An antibody aimed at this site on RsfS, a ribosomal silencing factor from a Clostridiales bacterium, has a mixed surface to satisfy. Aromatic and aliphatic side chains lie beside acids, arginines and exposed backbone groups. Covering the greasy parts means displacing water from their polar neighbours, which then need new hydrogen-bonding partners.

The target sequence: MTTKQIAKTALNAVLDRKAADIALLRVTKLTTLADYYIICTGSSNTQLRAISDAVDEALSKKYGLEPKSVEGYRSASWILQDYGSVIVHIFKDDARQFYDLERLWADAQKLDVEAFLASTDAEEEDADA

The starting antibody Fv: VH: QVQLVQSGAEVKKPGASVKVSCKASGYTFTGYLINWVRQATGQGLEWMGGMNPNNGKTGYAQKFQGRVTMTTNTAISTAYMELSSLRSEDTAVYYCVRQPIPLYSSDGGGYLDPWGQGTLVTVSS VL: QSVLTQPPSASGTPGQRVTISCSGSSSNIGYTDVSWYQQLPGTAPKLLIYSDNKRASGVPDRFSGSKSGTSASLAIGGLQSEDEADYYCAAGDSSNFLLKVFGGGTRLTVL

Here is the predicted structure of the unmutated complex.
């Protein structure tokens, strides 16, 4: 599986659990530690855990992929779910407003989620150059 | 080198206010949180609050709600803590301290490093 | 009154191993990473241990941290006279994602 396939699968899972304010950032040129950040909001601790569980289940079922780590699952104010090249950030609104990762990564390319999910991808061939 | 340098000692009367400054150098100021922690003479450490210099958002300990204000001037990489309605039990050393924001992994960002040298605030009548 | 409970003092002789306990609850130590700080007399605290058991840069490997359930422990092996200091544990808290809670501190004396 590719990094883009991982990101698409995670995005579909957060959408299926009705996460709010979904942002997709490409950070490849800003850091060597990841390629994509997925940032979303849940309304309650219970929904944050449900979103996290859905991402975990979707990637496990489709690719046999387990997260390297999951931080903050128990308290569920900010869950950081690390798949190496893709990192999923699931926030309660107060924590999201406070940390403001999008402002911190203002130089990252913000991708359109719908277009990303629909893409079939000649751009992957160009990335190999 | 990463460094936090605080303003000098203050002597205040009860009911006054104090504003302590904390100048950062050696790192990207807006990429880390700033916390304020105080220590009364011979006592332990007490968290007062924290702030995100990137957007000015703050969170205060309940004990200090309504008396503390934390601000920054990002142009000069400086954080400020103002404590009003001072009482004798506010006599303490006040520390600013940096906190990482977790950016990409489970290494966590809950630790406090480095600490400023501290600012003694004495409240006496 | 500290949120995390530490013994108020500890002592040892040079070369001994000493441990300092830190007792909390499921809402703090059981929820978040533990960090440990050394405060030499007249100085600011200095980070020793973060993420439960990772040493900060420049900290000798005779310092180690561990966590089990709602308790954490700092161990100092090969005790030296310069280890005489106050030691504090810290954690977050589930009630407020910004909150830091500290132990009351342990004064270590090297005899």
């Amino acid at each position: 599986m590719t990094t883009k396939q991982i990101a698409k699968t995670a995005l579909n899972a957060v959408l299926d659990r009705k996460a709010a304010d979904i942002a997709l950032l490409r950070v490849t040129k800003l850091t060597t530690l990841a390629d994509y950040y997925i940032i979303c909001t849940g309304s309650s601790n219970t929904q944050l855990r449900a979103i996290s569980d859905a991402v975990d289940e979707a990637l496990s079922k489709k690719y046999g992929l387990e997260p390297k780590s999951v931080e903050g699952y128990r308290s569920a104010s900010w869950i950081l779910q690390d798949y190496g090249s893709v990192i999923v950030h699931i926030f309660k609104d107060d924590a999201r407003q406070f940390y403001d990762l999008e402002r911190l990564w203002a130089d990252a390319q913000k991708l359109d989620v719908e277009a990303f999910l629909a893409s079939t991808d000649a751009e992957e061939e160009d990335a190999d150059a | 080198q990463v460094q936090l340098v605080q303003s000098g000692a203050e002597v205040k009367k009860p009911g006054a206010s104090v504003k302590v400054s904390c100048k950062a150098s050696g790192y990207t100021f807006t990429g880390y949180l700033i916390n304020w922690v105080r220590q009364a003479t011979g006592q332990g450490l007490e968290w007062m609050g924290g702030m995100n210099p990137n957007n000015g958002k703050t969170g205060y300990a309940q004990k200090f709600q309504g008396r503390v204000t934390m601000t920054t001037n990002t142009a000069i990489s400086t954080a400020y803590m103002e404590l009003s309605s001072l009482r004798s039990e506010d006599t303490a050393v006040y520390y600013c301290v940096r906190q990482p924001i977790p950016l990409y992994s489970s290494d966590g960002g809950g630790y406090l490093d480095p600490w400023g040298q501290g600012t003694l605030v004495t409240v006496s009548s | 009154q500290s949120v995390l409970t530490q013994p108020p003092s500890a002592s040892g002789t040079p070369g001994q191993r000493v441990t300092i306990s830190c007792s909390g609850s499921s809402s703090n130590i059981g929820y978040t990473d533990v960090s440990w700080y050394q405060q030499l007399p007249g100085t600011a605290p200095k980070l020793l241990i973060y993420s439960d058991n990772k040493r900060a840069s420049g900290v000798p490997d005779r310092f180690s941290g561990s966590k089990s359930g709602t308790s954490a422990s700092l161990a100092i092996g090969g005790l030296q006279s310069e280890d005489e200091a106050d030691y504090y544990c810290a954690a977050g808290d589930s009630s407020n994602f910004l909150l830091k809670v500290f132990g009351g501190g342990t004064r270590l004396t090297v005899l």

Nothing was tested at the bench, so all the structures and changes in binding described here are computed predictions. Antibody residues carry the label HC (heavy chain) or LC (light chain) and are numbered sequentially along each chain. Residues without either label belong to the target.

In the starting model, HC CDR-H2 and LC CDR-L3 converged on the target's F98 and Y99, CDR-H3 reached across W78, Y37 and L33, and CDR-L1 met the loop bearing R74 and S75. Each round made one mutation in the current lead, initially this design, and was compared with it.

The first round changed G to N at position 30 of the LC, in CDR-L1, and the result was predicted to bind more tightly. The glycine had hydrogen-bonded to the target's R74 through its backbone. Asparagine kept that bond and added another from its side chain, whose amide oxygen is a natural acceptor for arginine. This plausibly outweighed the loss of packing between LC Y31 and S75. The variant became the current lead.

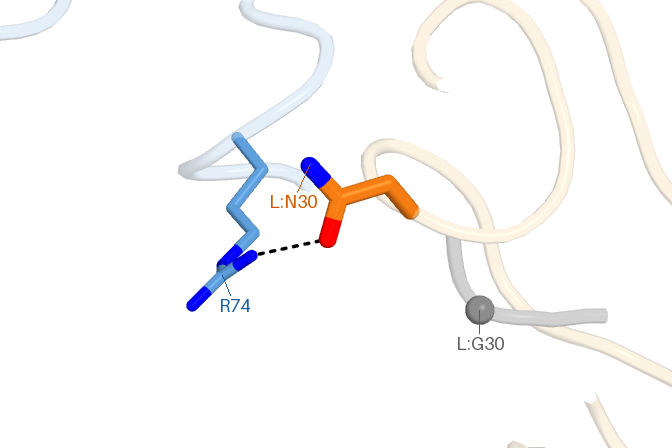
G to N at LC position 30 beside R74, with the old residue in gray, the new one in orange and the target in blue. The close-ups each come from a single predicted structure, whose polar contacts are dashed; only those that persist from model to model count as bonds in the text.

Next came F to T at position 97 of the LC, in CDR-L3, which was predicted to destabilize the complex severely. The phenylalanine had rested against D94, A95, F98 and Y99 on a target helix. Threonine gave up that packing and made only a backbone hydrogen bond to Y99, while LC N30 lost its side-chain bond to R74. A small polar residue apparently could not replace a broad hydrophobic face.

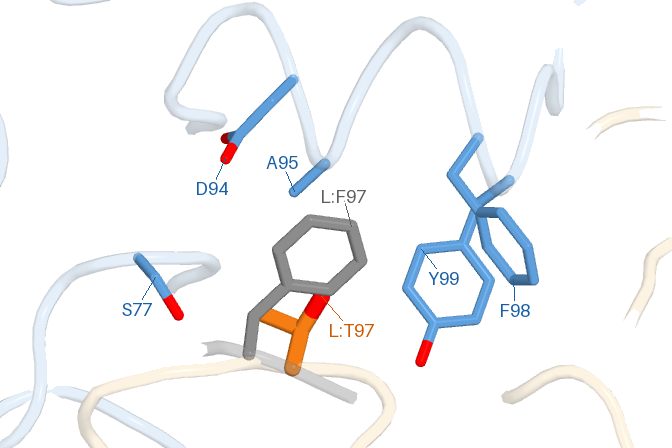
F to T at LC position 97, with target residues D94, A95, F98 and Y99.

With N to H at position 54 of the HC, in CDR-H2, the antibody was predicted to bind more weakly. The asparagine had packed on R103 and formed a backbone hydrogen bond with it. Histidine touched both R103 and L104, but the bond disappeared, perhaps because the ring shifted the loop. Elsewhere, the framework residue LC K67 came close to the similarly charged R74.

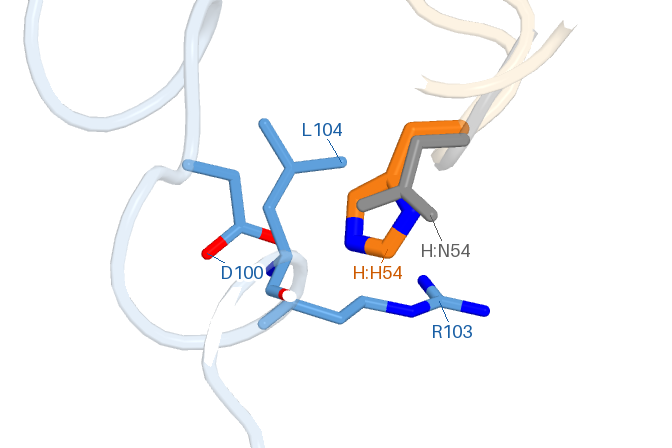
N to H at HC position 54, near the target's D100, R103 and L104.

Changing L to F at position 33 of the HC, in CDR-H1, left predicted binding about the same. Leucine had packed on F98, and phenylalanine reached Y99 as well. The ring seemed to fit this aromatic patch without offering a net advantage, so the current lead kept its leucine.

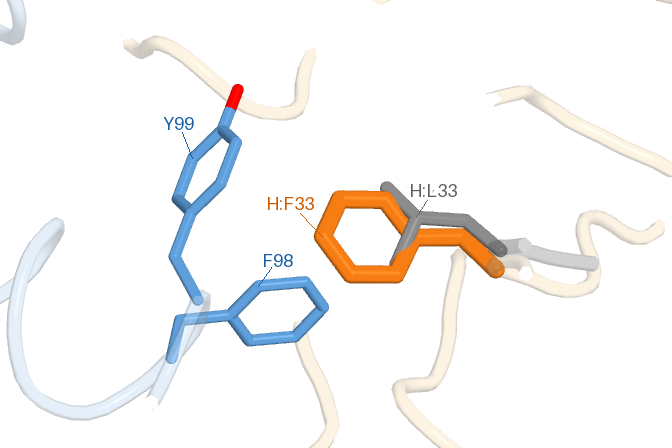
L to F at HC position 33, alongside F98 and Y99 of the target.

The following round put N to K at position 55 of the HC, in CDR-H2, and predicted binding became much weaker. The asparagine had hydrogen-bonded to the backbone of Q97 and F98 and packed on R103. Lysine traded these interactions for packing and a salt bridge with D100, which also brought its positive charge near R103. HC N54 lost its backbone bond to R103 too. An exposed salt bridge beside a repelling charge was probably poor compensation for well-placed neutral hydrogen bonds.

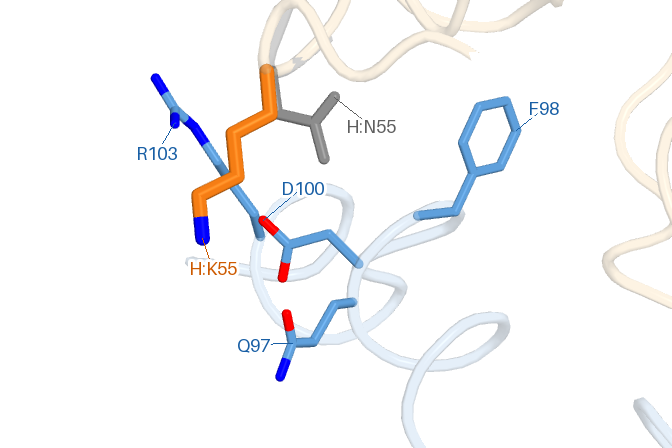
N to K at HC position 55, with the target's Q97, F98, D100 and R103.

In the same loop, N to A at position 52 of the HC was predicted to destabilize the complex greatly. Alanine still touched F98, but it had no amide to reproduce the asparagine's hydrogen bonds to the backbone of F98 and Y99. The effects spread: HC N55 lost its bond to Q97, HC L103 lost its backbone bond to Y37, and LC K67 approached R74. This suggested that HC N52 helped position more of the interface than it touched.

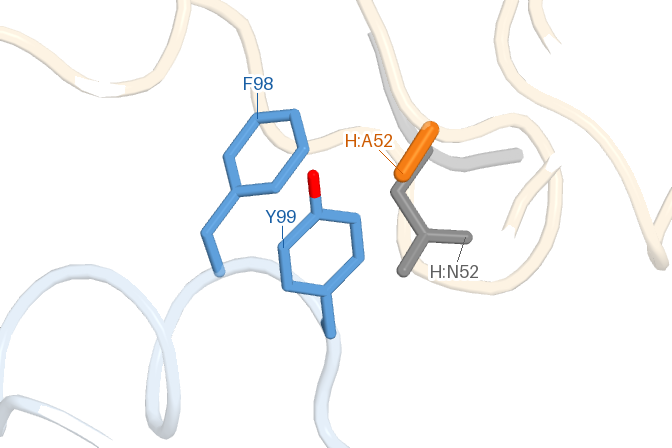
N to A at HC position 52, next to target residues F98 and Y99.

A variant with F to L at position 97 of the LC was predicted to bind more weakly than the current lead. Leucine retained packing on A95 and Y99 and picked up W78, but let go of D94 and F98. The penalty was smaller than with threonine. Hydrophobicity therefore seemed to supply part of what this position needed, with the flat ring's size and shape supplying the rest.

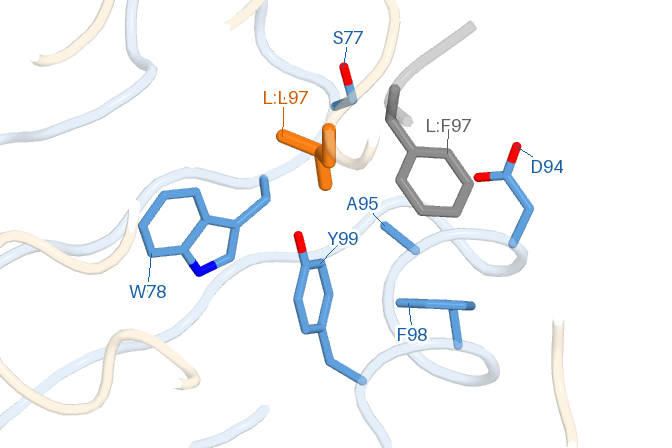
F to L at LC position 97, among the target's W78, D94, A95, F98 and Y99.

Y to S at position 104 of the HC, in CDR-H3, was predicted to stabilize the complex. The tyrosine had packed on the target's L33 and W105, whereas serine only grazed L33, L80, D82 and I87. The gains appeared on either side of it: HC L103 now packed on Y37, and HC S105 made a backbone hydrogen bond to D82. Removing the ring may have let the loop settle against the target's strands. This mutation was carried into the current lead.

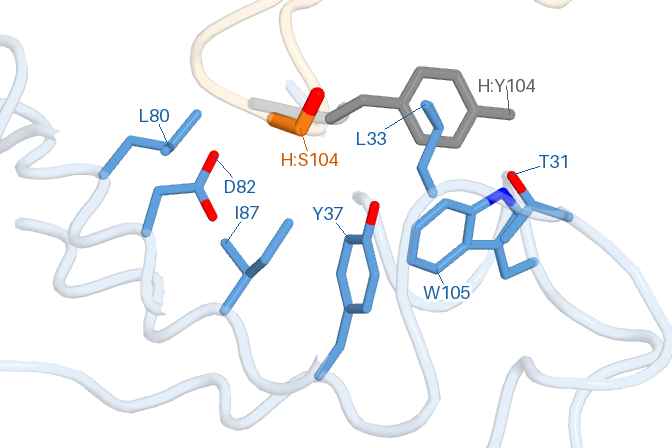
Y to S at HC position 104, with target residues L33, Y37, L80, D82, I87 and W105.

Further along CDR-H3, D to M at position 107 of the HC made no appreciable difference to the predicted stability of the complex. Both side chains merely brushed the target's L33, although HC L103 gained packing on that residue. With so little direct contact, swapping an acid for a hydrophobe probably had little to act on. The aspartate stayed.

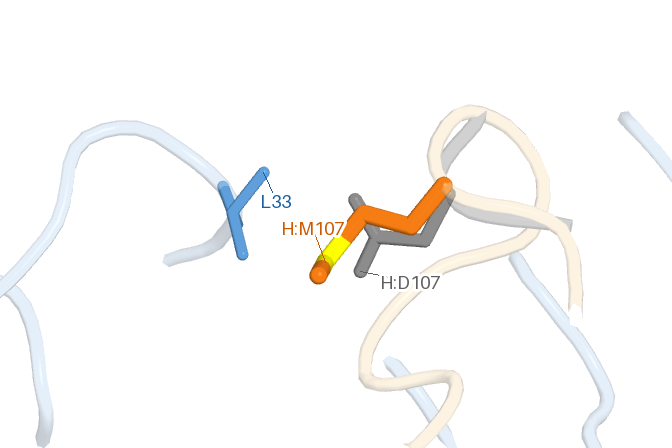
D to M at HC position 107, near the target's L33.

Back in CDR-L1, Y to D at position 31 of the LC gave an antibody predicted to bind more tightly. By this stage the tyrosine lay against R74, and aspartate packed there too, so the contacts alone did not explain the gain. A negative charge beside arginine was a plausible cause, though the model showed no salt bridge. The current lead took on the aspartate.

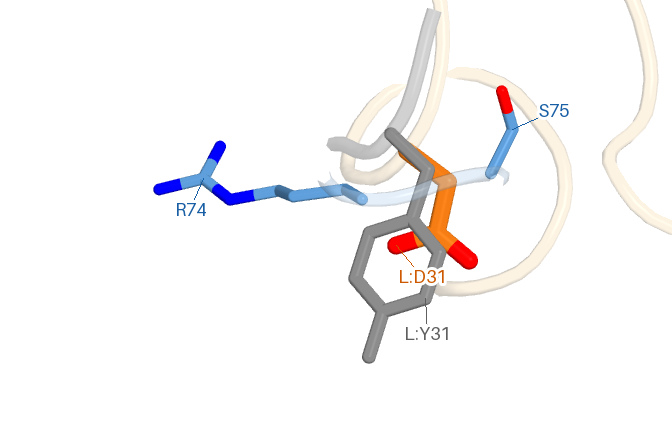
Y to D at LC position 31, beside R74 and S75 of the target.

After S to I at position 104 of the HC, predicted binding was essentially unchanged. Isoleucine packed on the target's L33 and I87, which serine had scarcely reached. Evidently a medium-sized aliphatic side chain could be accommodated where tyrosine had been less favourable, but the extra contact brought no clear benefit. Serine was retained.

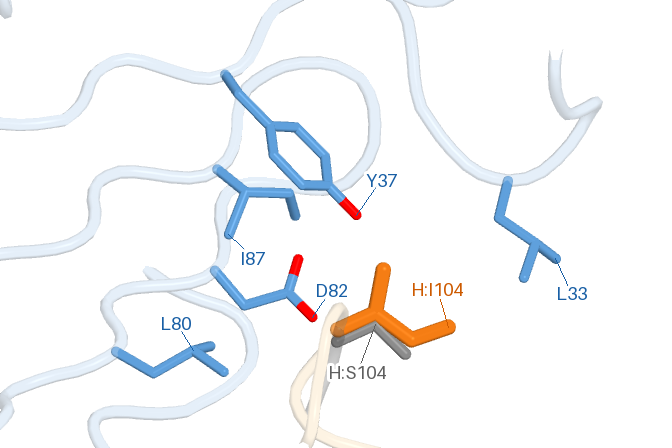
S to I at HC position 104, with the target's L33, Y37, L80, D82 and I87.

Another round tried N to Y at position 54 of the HC, which was predicted to destabilize the complex. Tyrosine kept the packing on R103 but, like histidine, lost the backbone hydrogen bond. New packing in CDR-H3, of HC I101 on L104 and HC P102 on L80, did not make up the difference. Asparagine readily adopts turn conformations that are awkward for most residues, which could explain why both rings disrupted a bond made by the main chain.

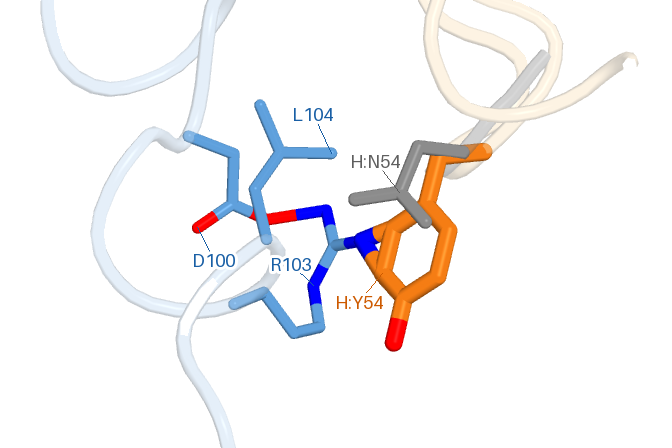
N to Y at HC position 54, near target residues D100, R103 and L104.

Far weaker binding was predicted for S to W at position 105 of the HC, in CDR-H3. The serine had nestled against D82, hydrogen-bonding to S69 and D82 with its hydroxyl and to D82 with its backbone. Tryptophan lost all of this and made only glancing contact with S69, E71, L80 and D82, while HC L103 gained packing on L101. The indole was probably too bulky for this polar niche.

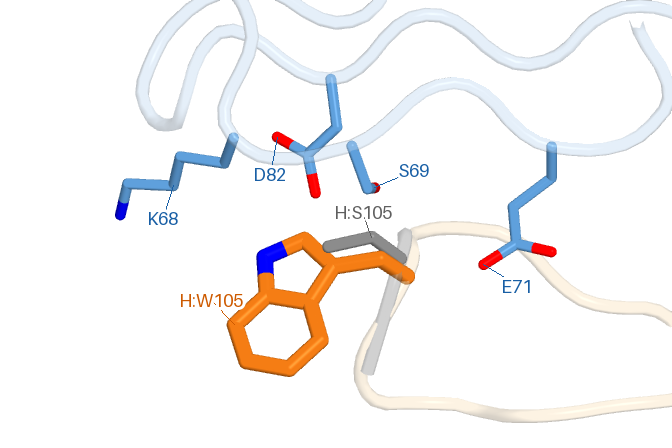
S to W at HC position 105, with the target's K68, S69, E71 and D82.

S to R at position 105 of the HC was also predicted to weaken binding, though less drastically. Arginine preserved the backbone bond and packing with D82, and HC S104 gained contact with the target's L33. However, the hydroxyl's bonds were gone, and no salt bridge formed despite the nearby acids. A short side chain with the right geometry appeared to matter more here than complementary charge.

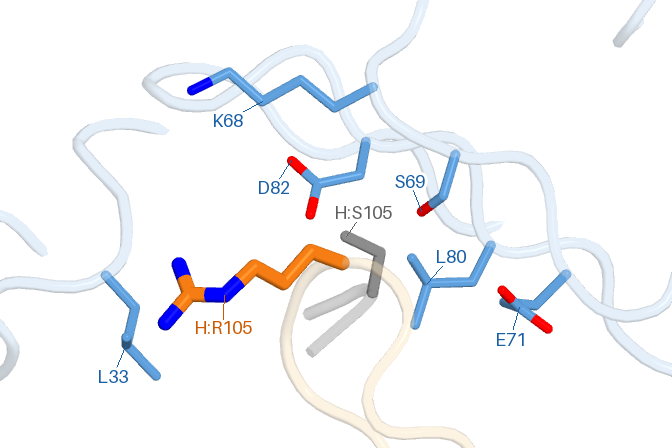
S to R at HC position 105, with target residues K68, S69, E71 and D82.

Mutating L to W at position 33 of the HC was predicted to destabilize the complex sharply. Tryptophan packed on F98 and Y99, just as leucine did in the current lead. The losses were in CDR-H3, where HC I101 came away from W78 and HC L103 from Y37 and W105. Since phenylalanine had been tolerated, the larger indole likely exceeded the available room and displaced that loop.

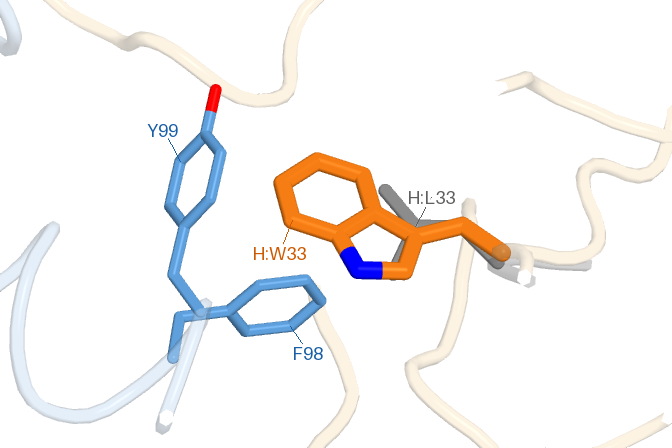
L to W at HC position 33, against F98 and Y99 of the target.

The best design overall combined G to N at LC position 30, Y to D at LC position 31 and Y to S at HC position 104. It was predicted to bind much more tightly than the starting antibody, with a confidently modelled interface. In that model LC N30 held R74 through its backbone only, so the side-chain bond seen earlier remained uncertain.

The final sequence: VH: QVQLVQSGAEVKKPGASVKVSCKASGYTFTGYLINWVRQATGQGLEWMGGMNPNNGKTGYAQKFQGRVTMTTNTAISTAYMELSSLRSEDTAVYYCVRQPIPLSSSDGGGYLDPWGQGTLVTVSS VL: QSVLTQPPSASGTPGQRVTISCSGSSSNINDTDVSWYQQLPGTAPKLLIYSDNKRASGVPDRFSGSKSGTSASLAIGGLQSEDEADYYCAAGDSSNFLLKVFGGGTRLTVL

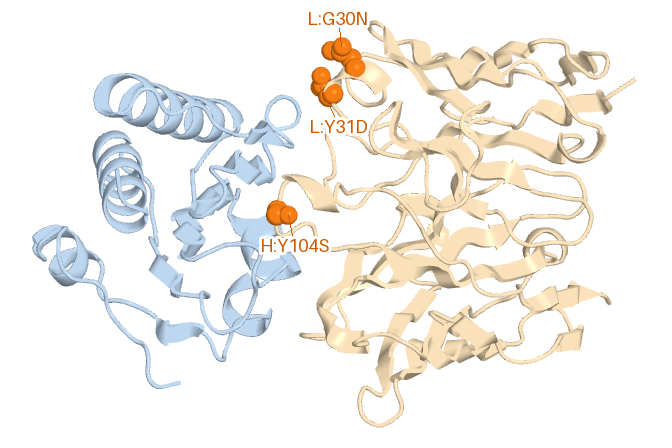
The whole final complex, with the target in pale blue, the antibody in pale orange and the side chains that differ from the start as orange spheres.

For this target, the predictions favour an interface centred on F98 and Y99 that satisfies both their rings and their backbone. That means phenylalanine at LC 97, leucine or phenylalanine at HC 33, and asparagines at HC 52 and 55, with another at HC 54 to meet R103. In CDR-H3, HC I101, P102 and L103 provide hydrophobic cover for W78, Y37 and W105, while serine or isoleucine at HC 104 appears to leave room for HC S105 to bond with S69 and D82. Near R74, asparagine at LC 30 and aspartate at LC 31 are preferred. The models argue against shrinking LC 97, adding rings at HC 54, placing tryptophan at HC 33 or 105, and exchanging the short hydrogen-bonding side chains at HC 55 and 105 for long cationic ones.